The starting design was an 81-residue helical minibinder, modelled against a Knr4/Smi1-like domain-containing protein from Alteromonadales.

Target sequence: MIKLLPTEYKEYLEFTKIYYGETSLDNADYFDLEPLHSIQELNDDIKINEYVPGFIAFASNGGGEIYAFNPAGEIFLLPLIGMANDTAIKVADSWQHFLNHVVST

Starting design: MSEEISEEEIIKNLKKRIEQLKDFIKFYRKMEERGGPRPIDFKKLYEHASRGQSEAVRERLRKIFEALAENEDLEDVIALL

The binder's first helix lay across the target, with F27 against target L42, S60, I66 and L80, and F24 against target G64, L80 and I81. Binder Q20, L21, L45, A49 and F65 also gathered around I81, a loop residue. Salt bridges joined binder E19 and D23 to target K47, binder K30 to target E41 and D45, binder R34 to target E34, and binder K44 to target E65.

All structures and outcomes here were computed by structure prediction, and none was measured. Each variant was compared with the parent sequence, meaning the best design up to that point.

When R17T/F24W was made, the binder was predicted to bind the target worse. In the parent, R17 had rested on target G82 and F24 on target G64, L80 and I81, but the variant could not be placed reliably. Tryptophan may have been too bulky, or threonine may have weakened the helix, and the pair could not separate these possibilities.

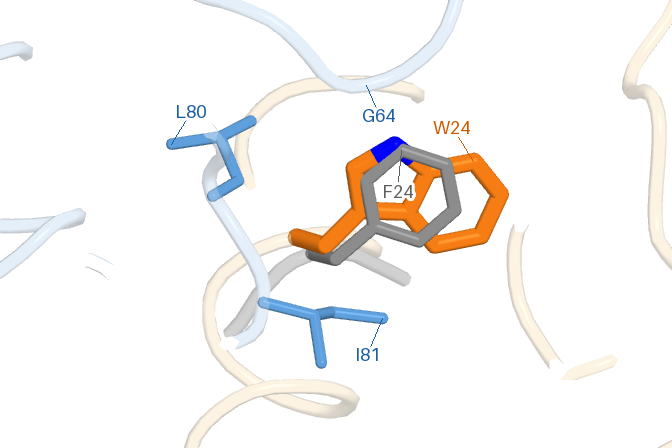
F24W beside target G64, L80 and I81, with the old side chain in gray, the new one in orange and target residues in blue. In every panel, a dashed line is a polar contact in that particular model; the text follows the consensus of the predictions, so the two can differ.

Under the F27M variant, the modelled interaction with the target was essentially unaffected. Methionine kept the contacts with target L42 and L80 but gave up S60 and I66. A flexible hydrophobic chain apparently covered the two leucines well enough to replace the ring. With no clear gain, the parent stayed.

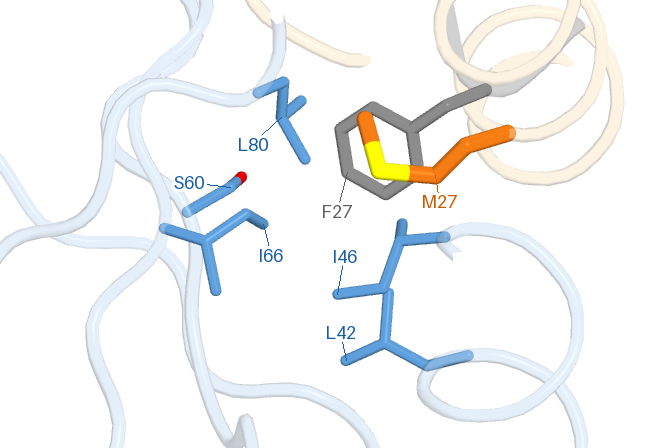
F27M with target L42, I46, S60, I66 and L80.

With Q20L/H48I in place, the binder was expected to bind less well, and no dependable pose emerged. Binder Q20 had touched target Y51 and I81 and hydrogen-bonded to the backbone of G82, while binder H48 had lain against target E65 and P79. Neither new side chain can form hydrogen bonds, a possible cost at either position.

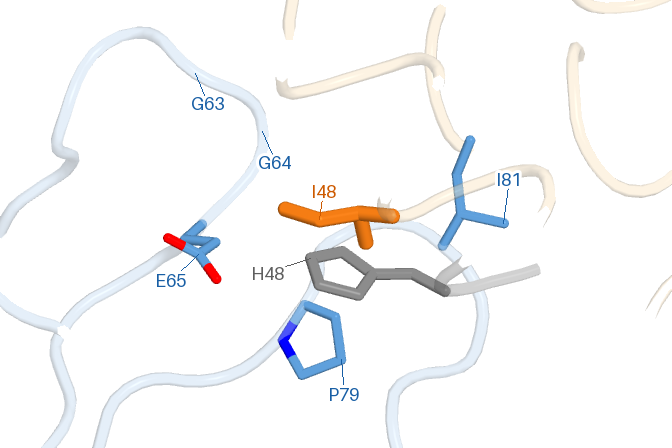
H48I with target G63, G64, E65, P79 and I81.

When A49E was introduced, predicted binding weakened. The small alanine had sat directly against target I81, and with glutamate the complex became uncertain. A larger, charged group was probably hard to accommodate in the hydrophobic cluster around that isoleucine.

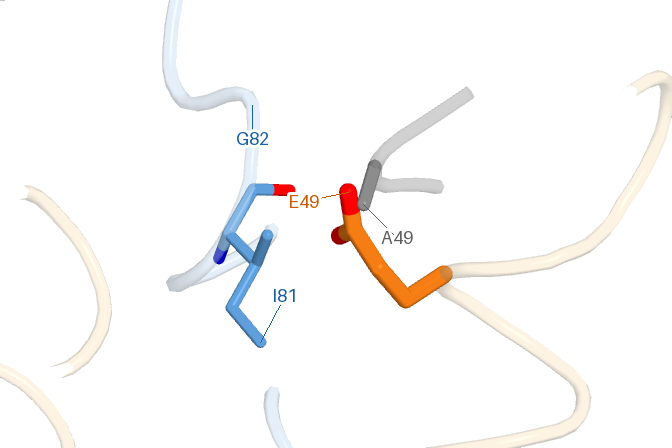
A49E beside target I81 and G82.

Under K44R, the computed interaction was about the same. Arginine preserved the salt bridge to target E65 and also leaned against that residue, while binder H48 gained a hydrogen bond to it. Either positive side chain seemed to serve, and the mutation was not carried forward.

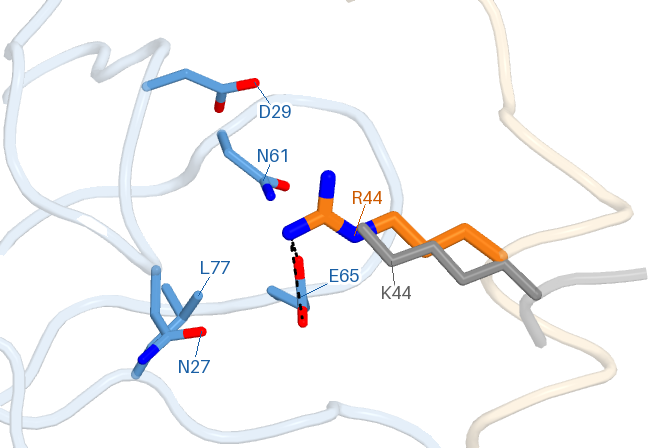
K44R with target E65 and nearby N27, D29, N61 and L77.

With R34S in place, the binder was predicted to bind about as well as the parent sequence. Serine lost the salt bridge to target E34 and found no lasting partner, while binder K44 and L45 settled against target E65 and G64, respectively. The bridge thus appeared dispensable, as ion pairs that compete with water often are. The parent was retained.

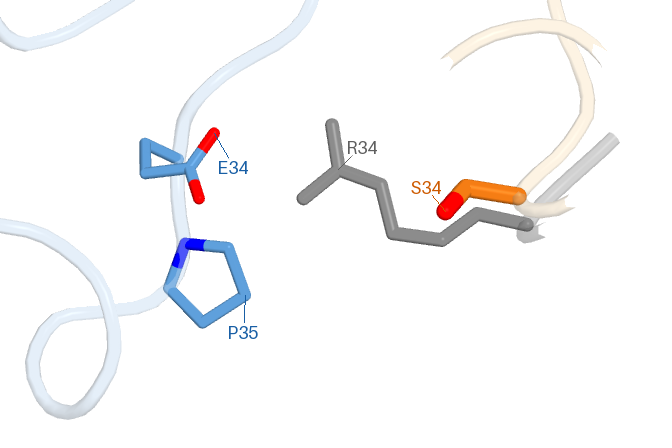
Binder R34S beside target E34 and P35.

When Q20N/F27Y was made, the model predicted poorer binding and offered no trustworthy pose. Asparagine shortens the amide that had reached the backbone of target G82, and tyrosine adds a hydroxyl to a ring that had faced target L42, I66 and L80. Either could have been responsible.

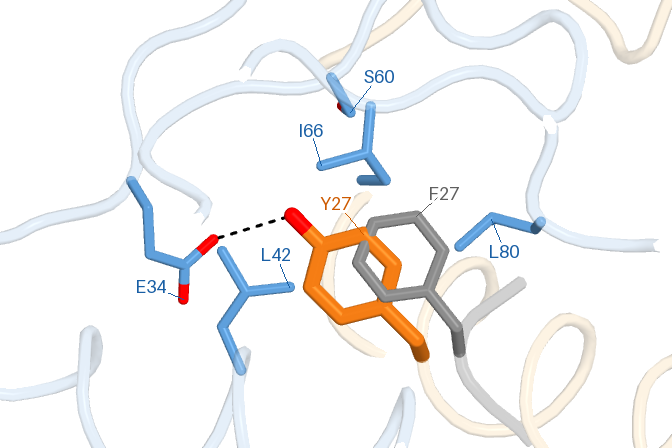
F27Y with target E34, L42, S60, I66 and L80.

Under F24V, the predicted interaction was largely unchanged. Valine still touched target L80 and I81 but no longer reached G64. Binder Y28 took up contacts with target G62 and G64, including a hydrogen bond to the G64 backbone, while binder L45 lost touch with target I81. A smaller hydrophobic residue seemed tolerable, perhaps because a neighbour compensated, but the parent kept F24.

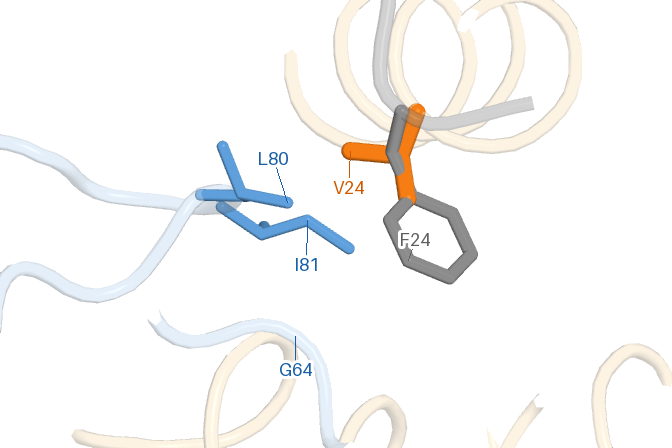
F24V with target G64, L80 and I81.

With Y28R in place, the binder was expected to bind much as before. Tyrosine had only grazed target G62, whereas arginine hydrogen-bonded to its backbone. The new bond may have done little more than replace one to water, and the mutation was not adopted.

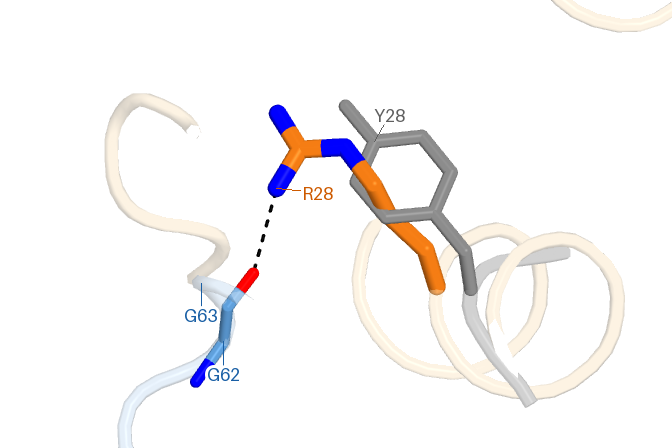
Y28R beside target G62 and G63.

When H48Q was made, the binder was predicted to bind the target better. Histidine had lain against target E65 and P79. Glutamine kept the proline contact and formed a hydrogen bond to E65, suggesting that a flexible amide met the carboxylate more comfortably than the ring had. This variant became the parent sequence.

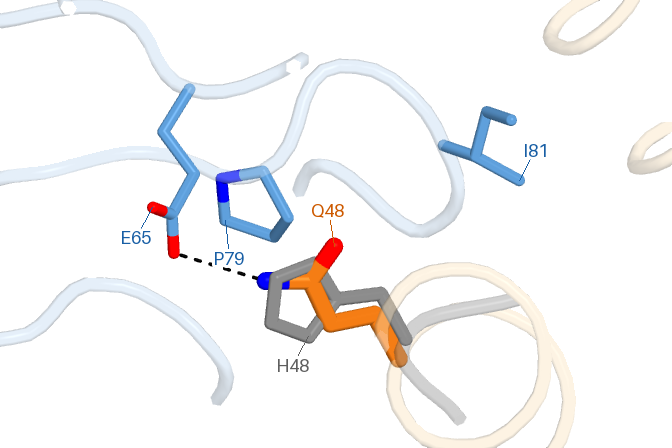
H48Q with target E65, P79 and I81.

Under M31L/G36R, the modelled interaction was favoured. Methionine had only brushed target D32, S60 and G62, whereas leucine settled on G62. In the binder's loop, where glycine had made no stable contact, arginine lay against target Y20 and its backbone hydrogen-bonded to target D32. Binder R38 also packed on target G62 but lost a salt bridge to target D29.

Arginine suits a surface with both aromatic and acidic groups, and leucine can cover the backbone that a glycine leaves exposed. The gain could not be assigned to either alone, and both joined H48Q in the parent.

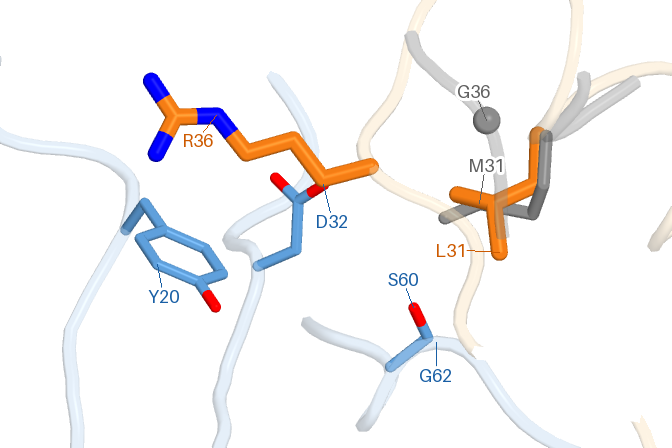
M31L/G36R with target Y20, D32, S60 and G62.

With R38W in place, predicted binding was worse. Arginine had lain against target Y30 and G62, hydrogen-bonding to Y30 and, backbone to backbone, to G62. Tryptophan kept only the packing on G62. Binder L31 also lost its contact with that glycine, and binder R36 traded its hydrogen bond to target D32 for simple packing. The rigid ring seemed a poor substitute for a long chain with a polar tip.

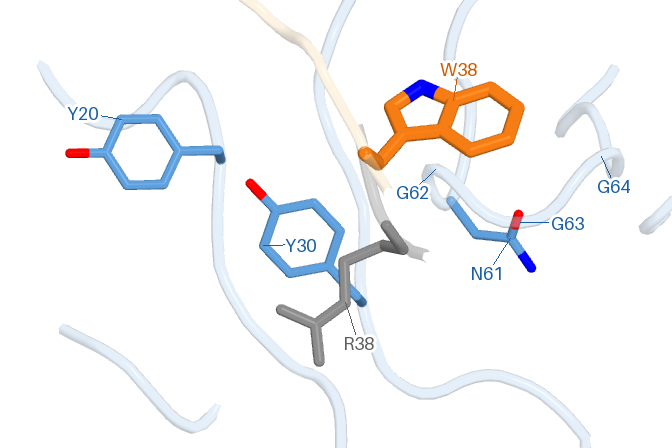
R38W with target Y20, Y30 and the N61 to G64 loop.

When F24T was made, the binder was predicted to bind far worse. Threonine touched only target L80, giving up G64 and I81. Binder Y28 gained hydrogen bonds to the target's glycine loop, but binder L31, R36 and R38 each lost a contact. Threonine resembles the tolerated valine in shape, so its hydroxyl was the likely problem on this hydrophobic patch, although the two were tested in different parents.

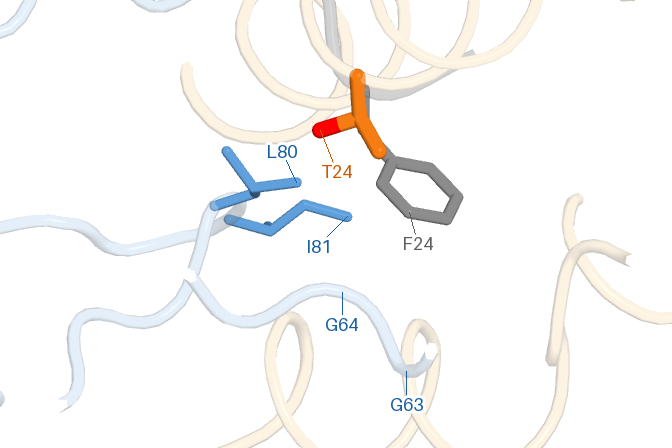
F24T with target G63, G64, L80 and I81.

Under R38T, the computed interaction was strongly disfavoured. Threonine kept the backbone hydrogen bond to target G62 and added another from its side chain, but it lost target Y30 and the packing on G62. Binder R36 again lost its hydrogen bond to target D32. Both replacements of R38 had given up Y30, which suggested that reaching this tyrosine mattered.

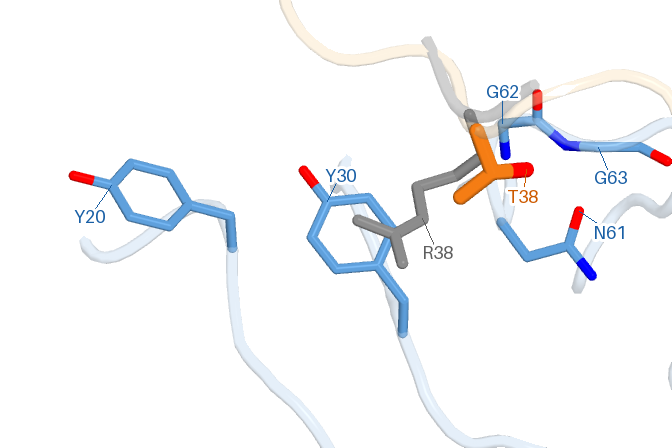
R38T with target Y20, Y30, N61, G62 and G63.

With R17K/R36L in place, the binder was expected to bind far less well. Lysine skimmed target I81 and G82, just as arginine had in this parent. Leucine lost the contact with target Y20 and the hydrogen bond to D32, and came only loosely against target Y30 and D32. The changed contacts pointed toward position 36, though neither mutation was tested alone.

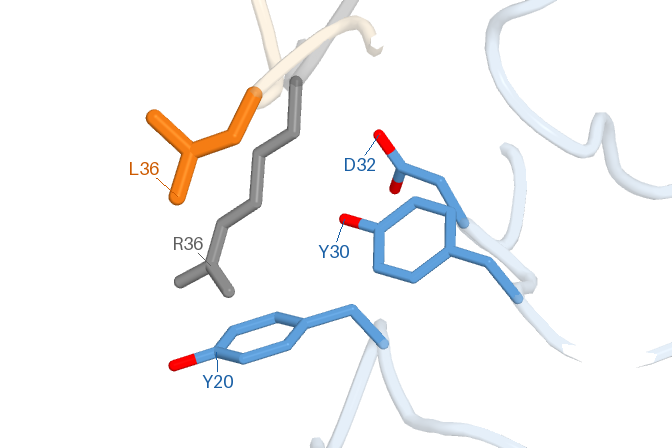
R36L with target Y20, Y30 and D32.

When L31W/F65L was made, predicted binding fell sharply. Tryptophan kept target G62 and added packing on D32 and a hydrogen bond to S60, while leucine lost phenylalanine's contact with target I81. Along the first helix, binder E19, Q20 and F27 lost their contacts with target K47, Y51 and S60, respectively. The large ring may have displaced the helix, or the smaller leucine may have loosened the cluster around I81.

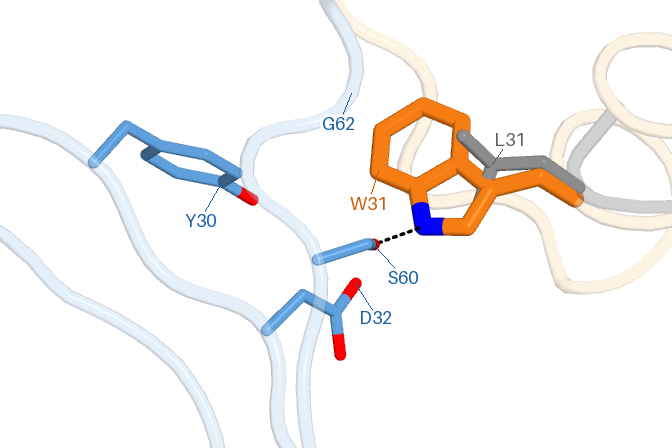
L31W with target Y30, D32, S60 and G62.

Under D23A, the predicted interaction was favoured, and the mutation was kept. Alanine gave up a salt bridge to target K47 and lay only lightly against target D45 and I46. Binder K26 gained packing and a salt bridge with target D45, and binder R34 met target P35. Meanwhile, binder F27 lost target I66 and L80, and binder R36 lost its backbone hydrogen bond to target D32.

These mixed changes did not fully explain the gain. Removing a negative charge near target D45 may have relieved repulsion and freed K26 to pair with it, and alanine also tends to stabilize helices.

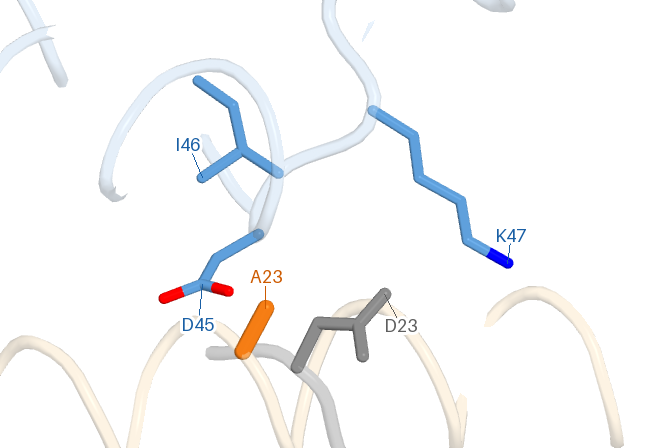
D23A with target D45, I46 and K47.

The best design overall carried D23A/M31L/G36R/H48Q. It was predicted to bind far better than the starting design, with a confidently modelled interface.

Final design: MSEEISEEEIIKNLKKRIEQLKAFIKFYRKLEERGRPRPIDFKKLYEQASRGQSEAVRERLRKIFEALAENEDLEDVIALL

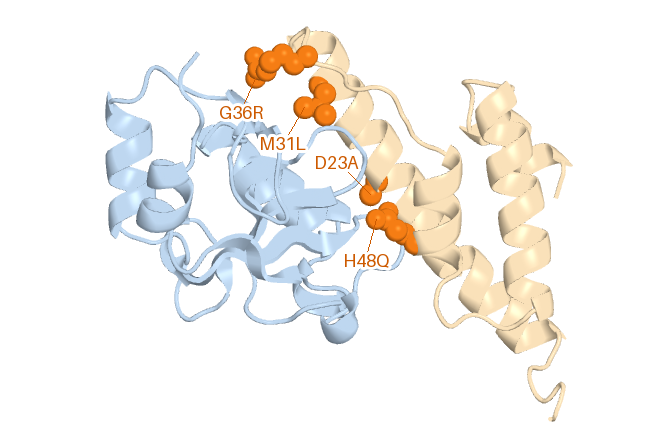
The whole final complex, with the target in pale blue, the binder in pale orange and side chains that differ from the start as orange spheres.

The predictions favoured a binder that enclosed target L80 and I81 in nonpolar groups. Binder F24 covered both, with L21, L45, A49 and F65 around I81 and F27 on nearby target L42. Valine at 24 and methionine at 27 were tolerated without benefit. Binder Q20 also touched I81 while hydrogen-bonding to the target backbone, although its importance was never isolated.

Around this core, the models preferred long, flexible polar side chains: glutamine at binder 48 for target E65, and arginine at 38 for target Y30 and G62. Arginine at 36, which finally lay on target Y20 and formed a salt bridge with D32, was favoured together with leucine at 31 over target G62. Near target E41 and D45, the preferred arrangement was alanine at 23, with K26 and K30 supplying positive charge. Lysine and arginine served alike at 44.

The predictions argued against threonine at 24, glutamate at 49, tryptophan or threonine at 38, and aspartate at 23. They also gave no reason to keep every salt bridge or to add hydrogen bonds for their own sake, since what seemed to count was how well each side chain suited its whole neighbourhood.